Engineer: The target is an anti-sigma factor antagonist from Conexibacter, possibly a single domain of it, and the binder is a nanobody. Target sequence: MTIEHDIGNAHDGPFGLHAAKLGGTYRMRLRGEFDLAAVETVEDALARAFDGDTQLLEIDLGQLTFLDSSGLRTILEARDRAASSGVRLRLVRGIEPVQRVFAITGLEASLPFADEPCG
The nanobody we start from reads: QVQLQQSGGGLVQAGGSLRLSCAASGRADGIFFHGWFRQAPGKEREFVGGIDNSDKYTTYADSVRGRFTISRDDAKATVYLQMNSLKPEDTAVYYCATLISPTPYNPKGMEIIWGQGTQVTVSS

Folding the sequences together gives this model.
């Protein structure tokens, strides 16, 4: 039994987030600009993912157009929390400009990226 | 508009240490990450390590983890690479880089600004 949760865009900027849970998988699709203004919205969705019985957290970067240090830090914090909580993390790749942020930081090889959402 | 001036480097024997510096000048708007890369003769430029603009997150290539340390001095606008326990395979030209966020003037791209490079030679 699954329940889709639509967190929506709580900021006045061009950021959106859609979250859904299907079985033990919690999926977050991020859209637009992931900067400081979006952090609280993403952190609230992450808290819901870690409060439940989530076995796999999937964060989909495919519709992001922008990622700065605040967004990067939030993703790193999600990785750390997933590891400490026994939750597997999966990241769906963003467009080339977003992925370049991970490449220059060395994180692309060290983060669990995939080309498309888990099944 | 951001310019990176590197210093340090040189010849050192295996097991030795060096510290590289990368000083930023010019307009710093949008910088959110500092990285170090290296390029050995005949090889592609490879990531060594980096640090975010809040100093909270550092990352390192596996080949240097535990031996190299990145730090920042915000007052001097300078990023450092402390290299310890150097090995001959660390011989390369080392480049610092900064990652510039998209702006209203360039909303679709990240910009990477490179330093001029600093030779490090580790003799056996």
């Amino acid at each position: 039994m699954t329940i889709e949760h639509d967190i929506g865009n709580a900021h006045d900027g061009p950021f959106g987030l859609h979250a859904a849970k299907l079985g033990g998988t919690y999926r977050m699709r991020l859209r637009g600009e992931f900067d400081l203004a979006a952090v609280e919205t993403v952190e609230d969705a992450l808290a819901r993912a870690f409060d439940g019985d989530t076995q796999l957290l999937e964060i989909d970067l495919g519709q992001l157009t922008f990622l700065d240090s605040s967004g990067l830090r939030t993703i790193l914090e999600a990785r750390d929390r997933a590891a400490s909580s026994g939750v597997r993390l999966r990241l769906v790749r963003g467009i080339e400009p977003v992925q370049r942020v991970f490449a220059i930081t060395g994180l692309e090889a060290s983060l669990p990226f995939a080309d498309e959402p888990c099944g | 508009q951001v310019q990176l001036q590197q210093s340090g480097g040189g010849l050192v024997q295996a097991g030795g240490s060096l510290r590289l510096s990368c000083a930023a000048s010019g307009r710093a708007d949008g910088i959110f990450f500092h990285g170090w890369f290296r390029q050995a003769p005949g090889k592609e430029r490879e990531f060594v390590g980096g640090i975010d603009n809040s100093d909270k997150y550092t990352t390192y290539a596996d080949s240097v983890r535990g031996r190299f340390t990145i730090s920042r001095d915000d007052a001097k606008a300078t990023v450092y690479l402390q290299m310890n326990s150097l090995k001959p395979e660390d011989t390369a030209v080392y480049y610092c880089a900064t990652l510039i966020s998209p702006t209203p003037y360039n909303p679709k791209g990240m910009e990477i600004i490179w330093g001029q490079g600093t030779q490090v030679t580790v003799s056996s």
How does it sit on the target?

Analyst: Mostly through greasy contacts. Numbering runs sequentially along each chain, not by an antibody scheme. In the binder's CDR1, Phe32 lies over the target's Asp68, Ser69 and Val101, and Phe33 meets Thr105. In CDR2, Tyr57 covers the target's Arg73 and Leu76 and hydrogen-bonds to Glu77, while Lys56 forms a salt bridge with Glu77 despite sitting near the like-charged Arg73. In CDR3, Leu99, Met110 and Ile112 line the target's helix around Arg100, Val101 and Ile104, and Ser101 and Pro102 touch Phe66. Framework residues Phe37 and Phe47 add contacts near Ile104.

Engineer: How firm is any of this?

Analyst: Every structure and every effect on binding here is a computer estimate, and no experiment has tested them. Each trial is compared with the working design, meaning the best one so far.

Engineer: The first trial makes one replacement late in CDR3, Ile112 to Leu. How does it do?

Analyst: It scores below the working design, which stays as it is. Ile112 rests against the target's Arg100 and Ile104. With Leu, the model finds no dependable placement, so new contacts can't be read. The two side chains match in size and greasiness, so the contacts don't explain the drop; the difference in branching may matter.

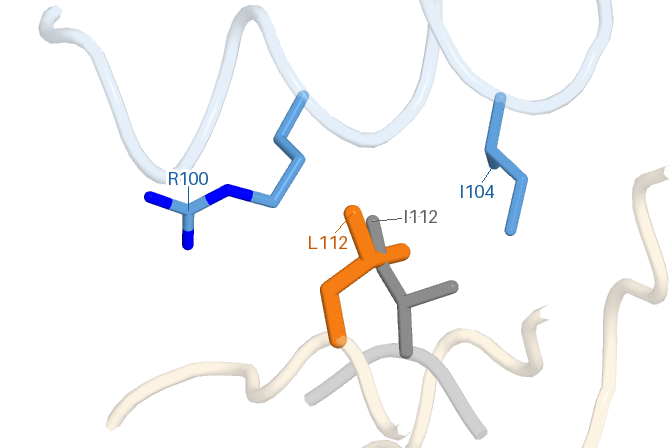
Ile112 to Leu, with the old side chain in gray, the new one in orange and the target's Arg100 and Ile104 in blue. The close-ups each come from a single predicted structure, whose polar contacts are dashed; only those that persist from model to model count as bonds in the text.

Engineer: The next trial pairs Phe33 to Thr in CDR1 with Ile112 to Phe in CDR3.

Analyst: It underperforms in silico by a wide margin, and neither replacement is kept. Phe33 touches the target's Thr105, and Ile112 sits on Arg100 and Ile104. Neither new residue gets a trustworthy position. Thr is smaller and more polar than Phe, so it probably offers less greasy contact at 33, but the pair can't be split into separate costs.

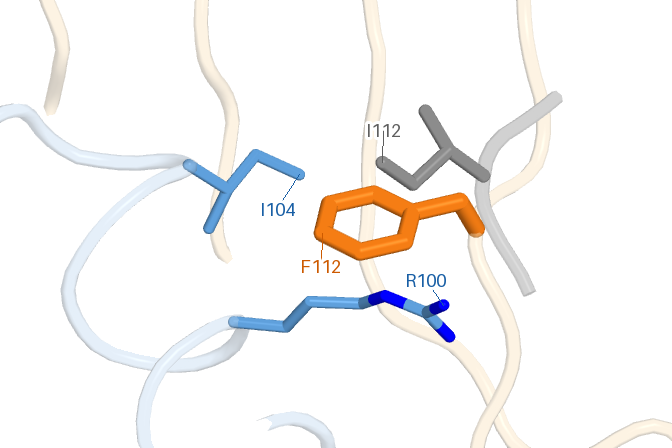
Ile112 to Phe, shown with the target's Arg100 and Ile104.

Engineer: Now Ser54 to Gly in CDR2, together with Pro107 to Ala in CDR3.

Analyst: Predicted affinity decreases sharply, and the working design stands. The contacts don't explain why. Ser54 only grazes the target's Arg73, and Pro107 has no lasting contact with the target. The variant's own pose is too uncertain to interpret, and the two replacements can't be told apart.

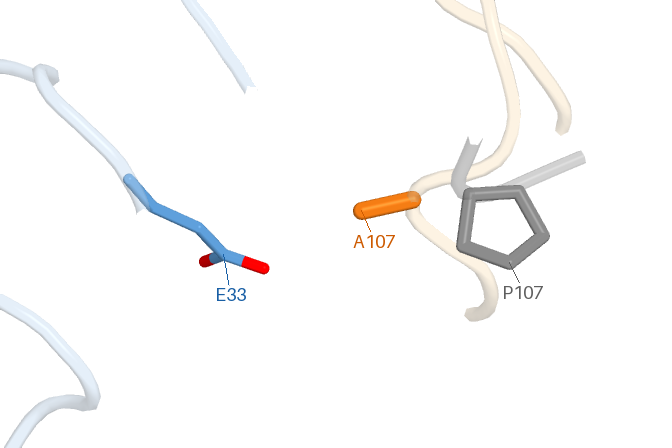
Pro107 to Ala, with the variant laid onto the earlier design's pose and the target's Glu33 drawn.

Engineer: The next trial takes Tyr57 to Asn in CDR2 and Gly109 to Ser in CDR3.

Analyst: This one also scores far below the working design, so both are dropped. Tyr57 spreads over the target's Arg73 and Leu76 and hydrogen-bonds to Glu77; Gly109 has only a marginal touch on Pro97. The variant yields no reliable contacts. Asn is smaller than Tyr and lacks its ring, so it likely covers less of the target, though Ser109 may share the blame.

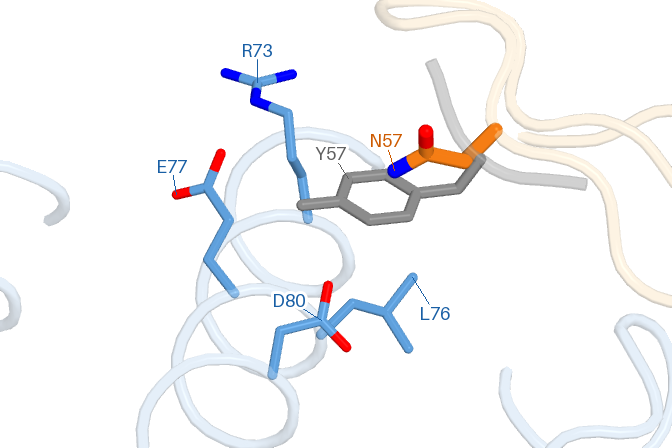
Tyr57 to Asn, laid onto the earlier design's pose, near the target's Arg73, Leu76, Glu77 and Asp80.

Engineer: Two CDR3 replacements come next: Leu99 to Trp and Met110 to Leu.

Analyst: The pair underperforms in silico, again by a lot, and isn't adopted. Leu99 sits against the target's Val101 and Ile104, and Met110 against Val101. The model can't place either newcomer with confidence. Trp is much bulkier than Leu and may not fit the same space, but this trial can't say which replacement does the harm.

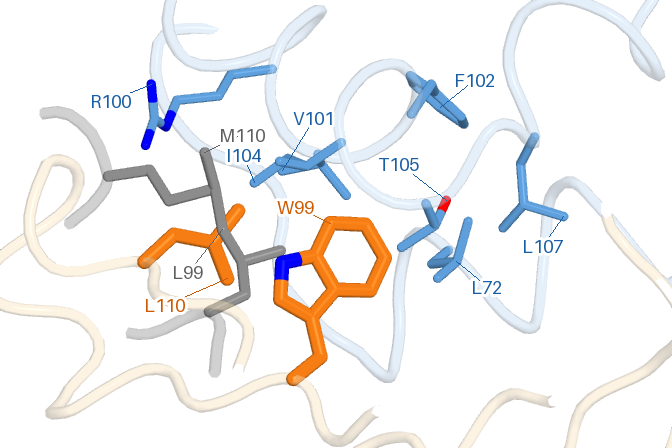
Leu99 to Trp and Met110 to Leu, with target residues including Arg100, Val101 and Ile104.

Engineer: Back to CDR2, with neighbors changed together: Tyr57 to Leu and Thr58 to Ile.

Analyst: Predicted affinity increases greatly, and both replacements are carried forward. Position 57 gives up its contacts with the target's Arg73 and Leu76 and its hydrogen bond to Glu77. Leu57 instead meets Leu72, a greasy-to-greasy match that plausibly helps. Residue 58 has no steady target contact before or after. Elsewhere, the binder's Phe33 gains Asp68, Ser69 and Leu72, while Phe32 loses Ser69. The gain belongs to the pair, since neither replacement is tried alone.

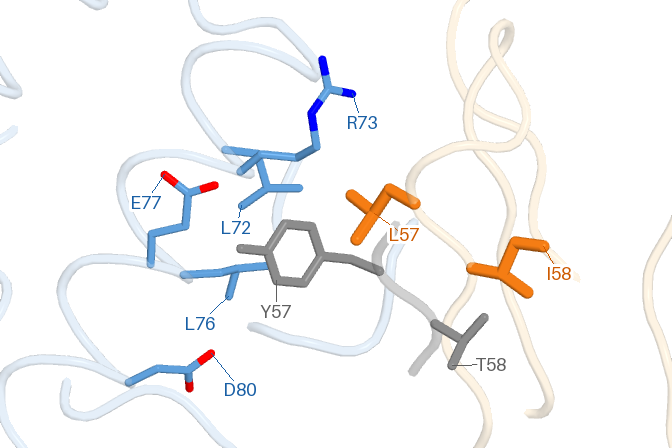
Tyr57 to Leu and Thr58 to Ile, near the target's Leu72, Arg73, Leu76, Glu77 and Asp80.

Engineer: With those two in place, the next trial takes Leu57 to His.

Analyst: It scores far below the working design, and Leu57 stays. Leu57 rests on the target's Leu72, whereas the His variant has no placement worth trusting. His is more polar than Leu, so it's probably a poorer partner for that greasy neighbor. Ile58 is present in both designs, so this loss comes from position 57 alone.

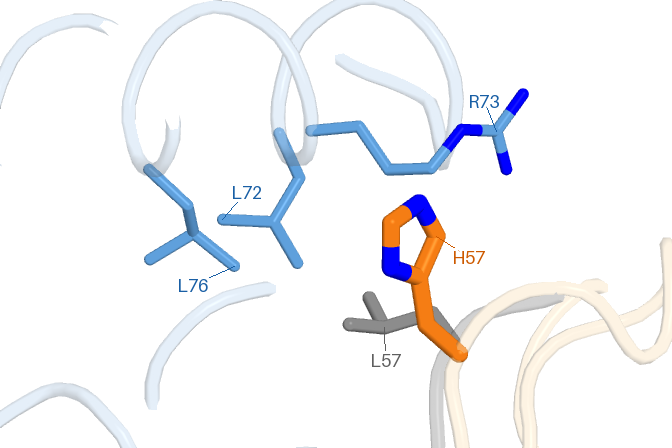
Leu57 to His, laid onto the earlier design's pose, with the target's Leu72, Arg73 and Leu76.

Engineer: Then Met110 to Leu in CDR3, this time by itself.

Analyst: It's a large predicted loss, and Met110 remains. Both side chains lie against the target's Phe66, Pro97 and Val101, so those contacts can't account for it. What disappears is the hydrogen bond from residue 110's backbone to Arg100, along with Phe33's contacts with Asp68, Ser69 and Leu72. The cost therefore seems to come through the surroundings. In the earlier pair with Trp99, this replacement may well have done harm too, though that was on a different background.

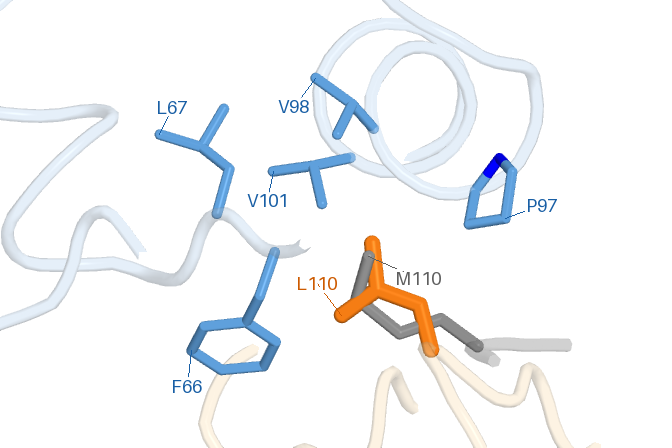
Met110 to Leu, with the target's Phe66, Leu67, Pro97, Val98 and Val101.

Engineer: The next trial joins Asp52 to Pro in CDR2 and Leu99 to Ile in CDR3.

Analyst: The pair greatly underperforms in silico, and the working design is unchanged. Asp52 hydrogen-bonds to the target's Ser69 and forms a salt bridge with Arg73. Leu99 touches Arg100, Val101 and Ile104. The variant gives no dependable contacts for comparison. Pro has no charge to offer Arg73, which is a likely cost, but Ile99's share is unknown.

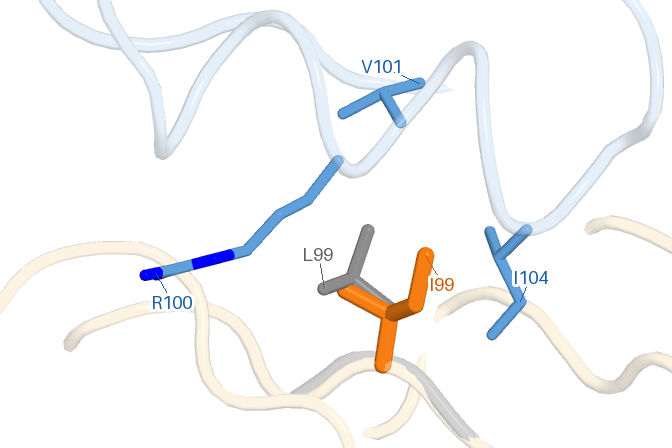
Leu99 to Ile, laid onto the earlier design's pose, with the target's Arg100, Val101 and Ile104.

Engineer: Now two Thr replacements in CDR1: Phe32 to Thr and His34 to Thr.

Analyst: Predicted affinity decreases by a large step, and neither is kept. Phe32 lies on the target's Asp68, while His34 just brushes Ile104. The model is unsure where the variant sits. Thr is small and lacks an aromatic ring, so it probably can't replace Phe32's contact surface. Still, the two changes arrive together.

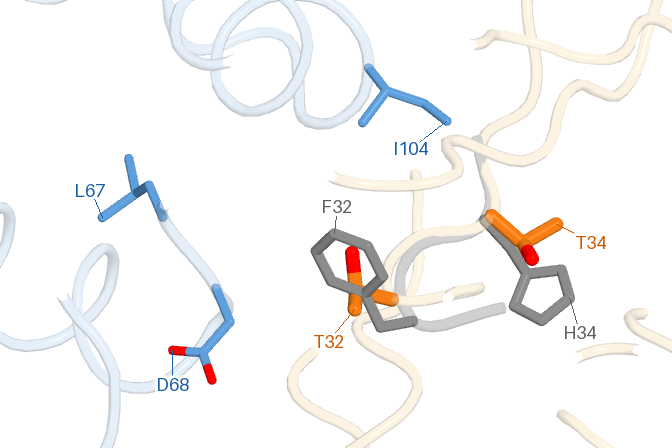
Phe32 to Thr and His34 to Thr, laid onto the earlier design's pose, near the target's Leu67, Asp68 and Ile104.

Engineer: Next, Leu57 to Met in CDR2 with Ala97 to Asn at the start of CDR3.

Analyst: It falls far below the working design in the predictions, so Leu57 and Ala97 stay. Leu57 meets the target's Leu72, and Ala97 meets Ile104. No firm contacts emerge for the variant. Asn puts a polar group where Ala faced a greasy residue, which may hurt. Met is itself greasy, so whether it would be acceptable alone at 57 remains open.

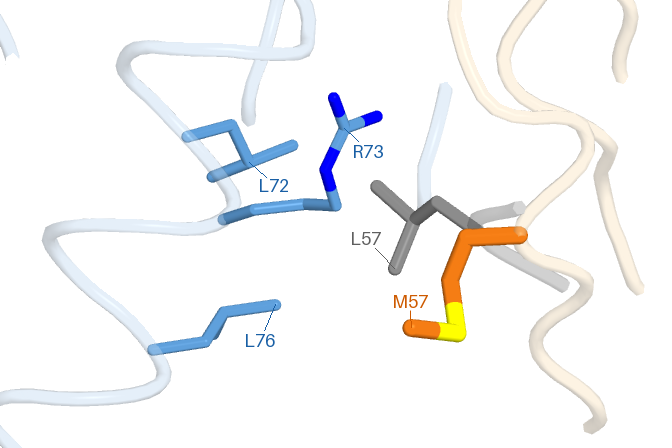
Leu57 to Met, laid onto the earlier design's pose, with the target's Leu72, Arg73 and Leu76.

Engineer: A single CDR1 replacement follows, Phe33 to Leu.

Analyst: It outperforms the working design in silico by a clear margin, and Leu33 is carried forward. Phe33 reaches the target's Asp68, Ser69, Leu72, Val101, Ile104 and Thr105. Leu33 keeps only the last three, yet Phe32 gains Val101. So fewer contacts at one position come with a better prediction. A medium-sized greasy side chain may be enough to serve Val101 and Ile104.

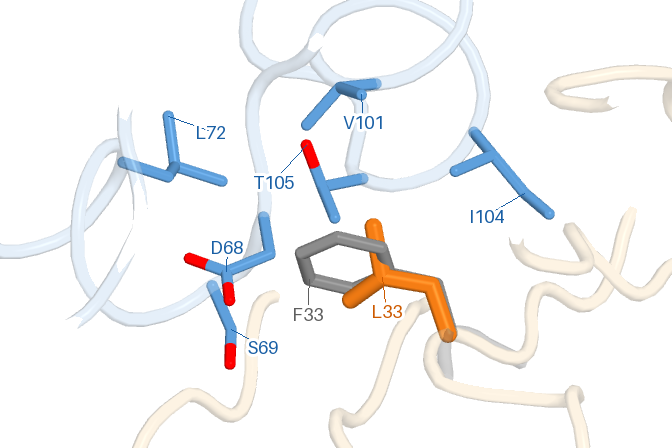
Phe33 to Leu, with the target's Asp68, Ser69, Leu72, Val101, Ile104 and Thr105.

Engineer: Now CDR3 takes on two positive charges: Ser101 to Arg and Thr103 to Arg.

Analyst: Predicted affinity increases plainly, and both Args join the working design. Ser101 touches the target's Phe66; Arg101 keeps that contact and adds a salt bridge with Glu33, a sensible pairing of opposite charges. Residue 103 has no steady target contact either way. Nearby, the binder's Tyr105 gains contacts with Thr65 and Phe66 and a hydrogen bond to Thr65's backbone, while Pro102 loses Phe66. Arg101 has the visible contacts, but the improvement is shared because the Args aren't separated.

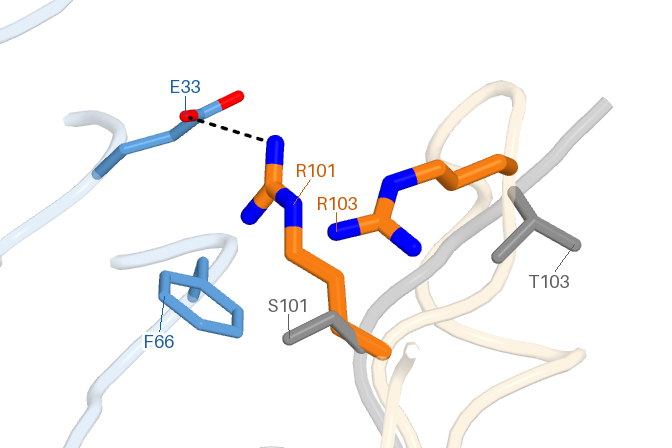
Ser101 to Arg and Thr103 to Arg, with the target's Glu33 and Phe66.

Engineer: The next trial puts Phe32 to Thr alongside Gly109 to Val.

Analyst: It scores far below the working design, and both are left out. Phe32 covers the target's Phe66, Asp68 and Val101, and Thr32 holds none of them steadily. Position 109 has no lasting contact with either residue. Pro107 and Met110 also lose Pro97. Losing the large aromatic side chain at 32 is the likelier cause, but this trial alone doesn't prove it.

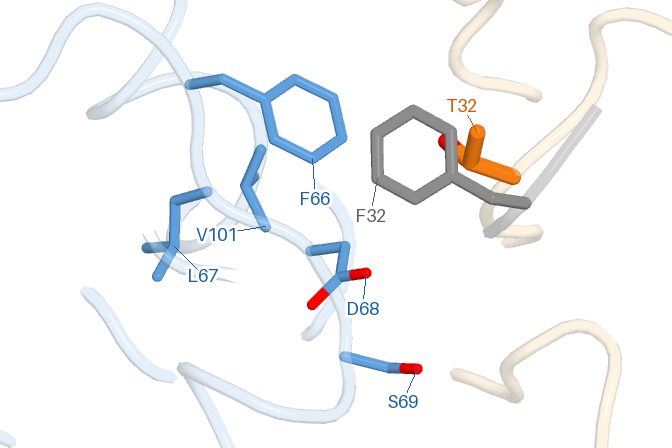
Phe32 to Thr, with the target's Phe66, Leu67, Asp68, Ser69 and Val101.

Engineer: In CDR2, Asp55 to Leu comes with Lys56 to Asp.

Analyst: The predictions put it level with the working design, so nothing is carried forward. Residue 55 has no steady target contact before or after. Lys56 rests against the target's Arg73, and Asp56 only skims it. Asp has the opposite charge to Arg73, but the model shows no salt bridge, which may be why the swap brings no benefit.

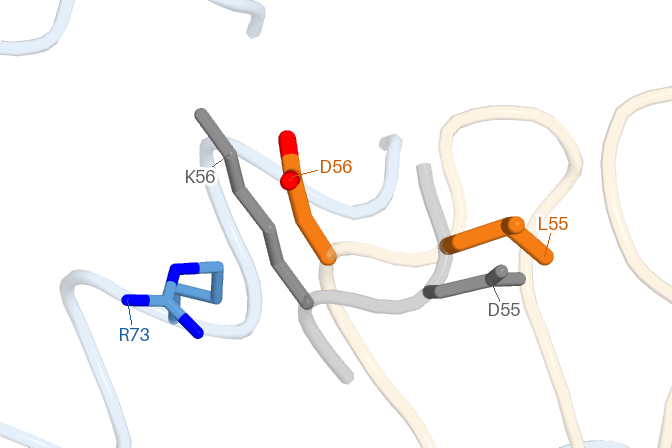
Asp55 to Leu and Lys56 to Asp, with the target's Arg73.

Engineer: Then Leu33 to Ala in CDR1 with Ser54 to Val in CDR2.

Analyst: A steep drop in predicted affinity, and the working design holds. Leu33 sits against the target's Val101, Ile104 and Thr105; Ala33 has just a faint touch on Ile104. Val54 makes only slight contact with Asp68 and Ser69. Asp55 gains a salt bridge with Arg73 and a hydrogen bond from its backbone to Ser69, yet these don't rescue the result. Ala is probably too small to fill Leu33's place, though Val54 could contribute to the loss.

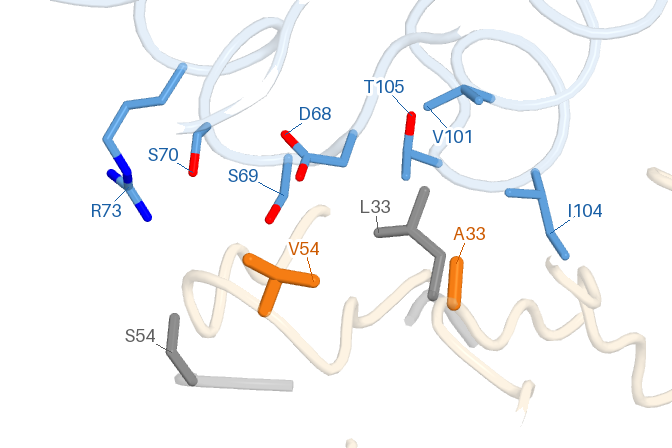
Leu33 to Ala and Ser54 to Val, with target residues including Asp68, Ser69, Arg73, Val101 and Ile104.

Engineer: What about Asp55 to Leu on its own?

Analyst: No real change: it scores about even with the working design, and Asp55 stays. Neither side chain keeps steady contact with the target, which fits the flat result. Read with the earlier pair, it suggests that Lys56 to Asp costs little as well.

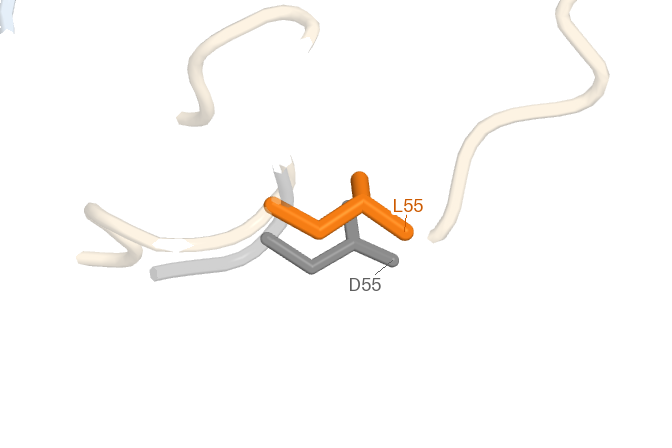
Asp55 to Leu, where no target residue is close enough to be drawn.

Engineer: And Gly109 to Val, also by itself?

Analyst: It's on a par with the working design in silico, so Gly109 remains. Neither residue holds a steady contact with the target, in keeping with the small effect. This also clarifies the earlier pairing on the same background: since Val109 alone changes little, the large loss there most likely traces to Phe32 to Thr.

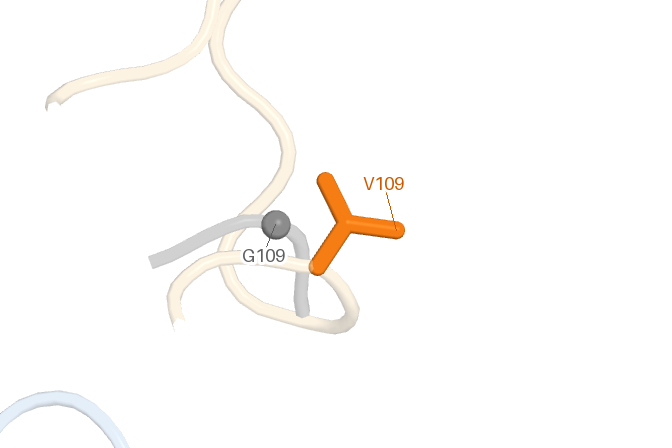
Gly109 to Val, where no target residue is close enough to be drawn.

Engineer: Which design stands at the end?

Analyst: The one carrying Tyr57 to Leu, Thr58 to Ile, Phe33 to Leu, Ser101 to Arg and Thr103 to Arg. It scores far above the starting design in the predictions. Its sequence is: QVQLQQSGGGLVQAGGSLRLSCAASGRADGIFLHGWFRQAPGKEREFVGGIDNSDKLITYADSVRGRFTISRDDAKATVYLQMNSLKPEDTAVYYCATLIRPRPYNPKGMEIIWGQGTQVTVSS

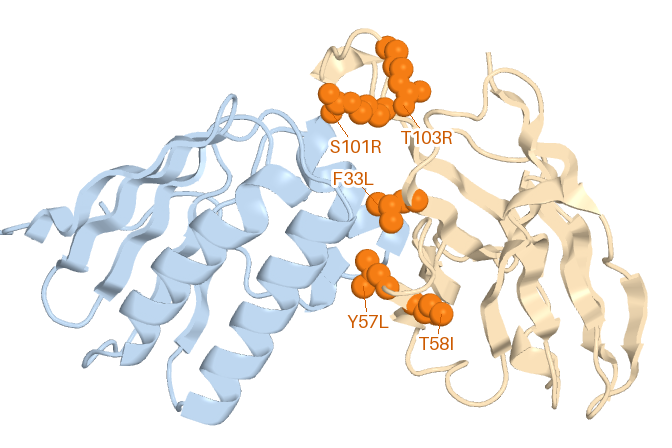
The whole final complex, with the target in pale blue, the binder in pale orange, and the side chains that differ from the start as orange spheres.

Engineer: So what does this target want from a binder?

Analyst: The predictions favor a greasy core with a few well-placed polar contacts around it. At 57, they favor Leu against the target's Leu72; His fails there alone, and Asn and Met fail in pairs. At 33, they favor medium-sized, greasy Leu over Phe, while Thr and Ala appear only in losing pairs. At 32, they favor keeping the aromatic Phe over the target's Phe66, Asp68 and Val101, and Thr looks costly.

In CDR3, they favor Met at 110 and Ile at 112, where even the similar Leu scores lower. Leu99 and Ala97 also face the greasy helix, and the changes tried there lose, though always with a partner.

Engineer: And the polar contacts?

Analyst: Asp52 hydrogen-bonds to the target's Ser69, and its one replacement, Pro, belongs to a losing pair, so keeping Asp is the cautious choice. Arg101 offers a positive charge to Glu33, and Tyr105 holds Thr65 and Phe66; the evidence for Arg101 comes from a pair with Arg103. Positions 55, 56 and 109 tolerate the changes tried there in the final background, so they seem to offer freedom more than gain.

What the predictions advise against is shrinking or adding polarity to the side chains that face the greasy helix, and assuming that a similar residue will do. More contacts aren't automatically better either: Leu33 touches less of the target than Phe33 did, yet it is predicted to bind more strongly.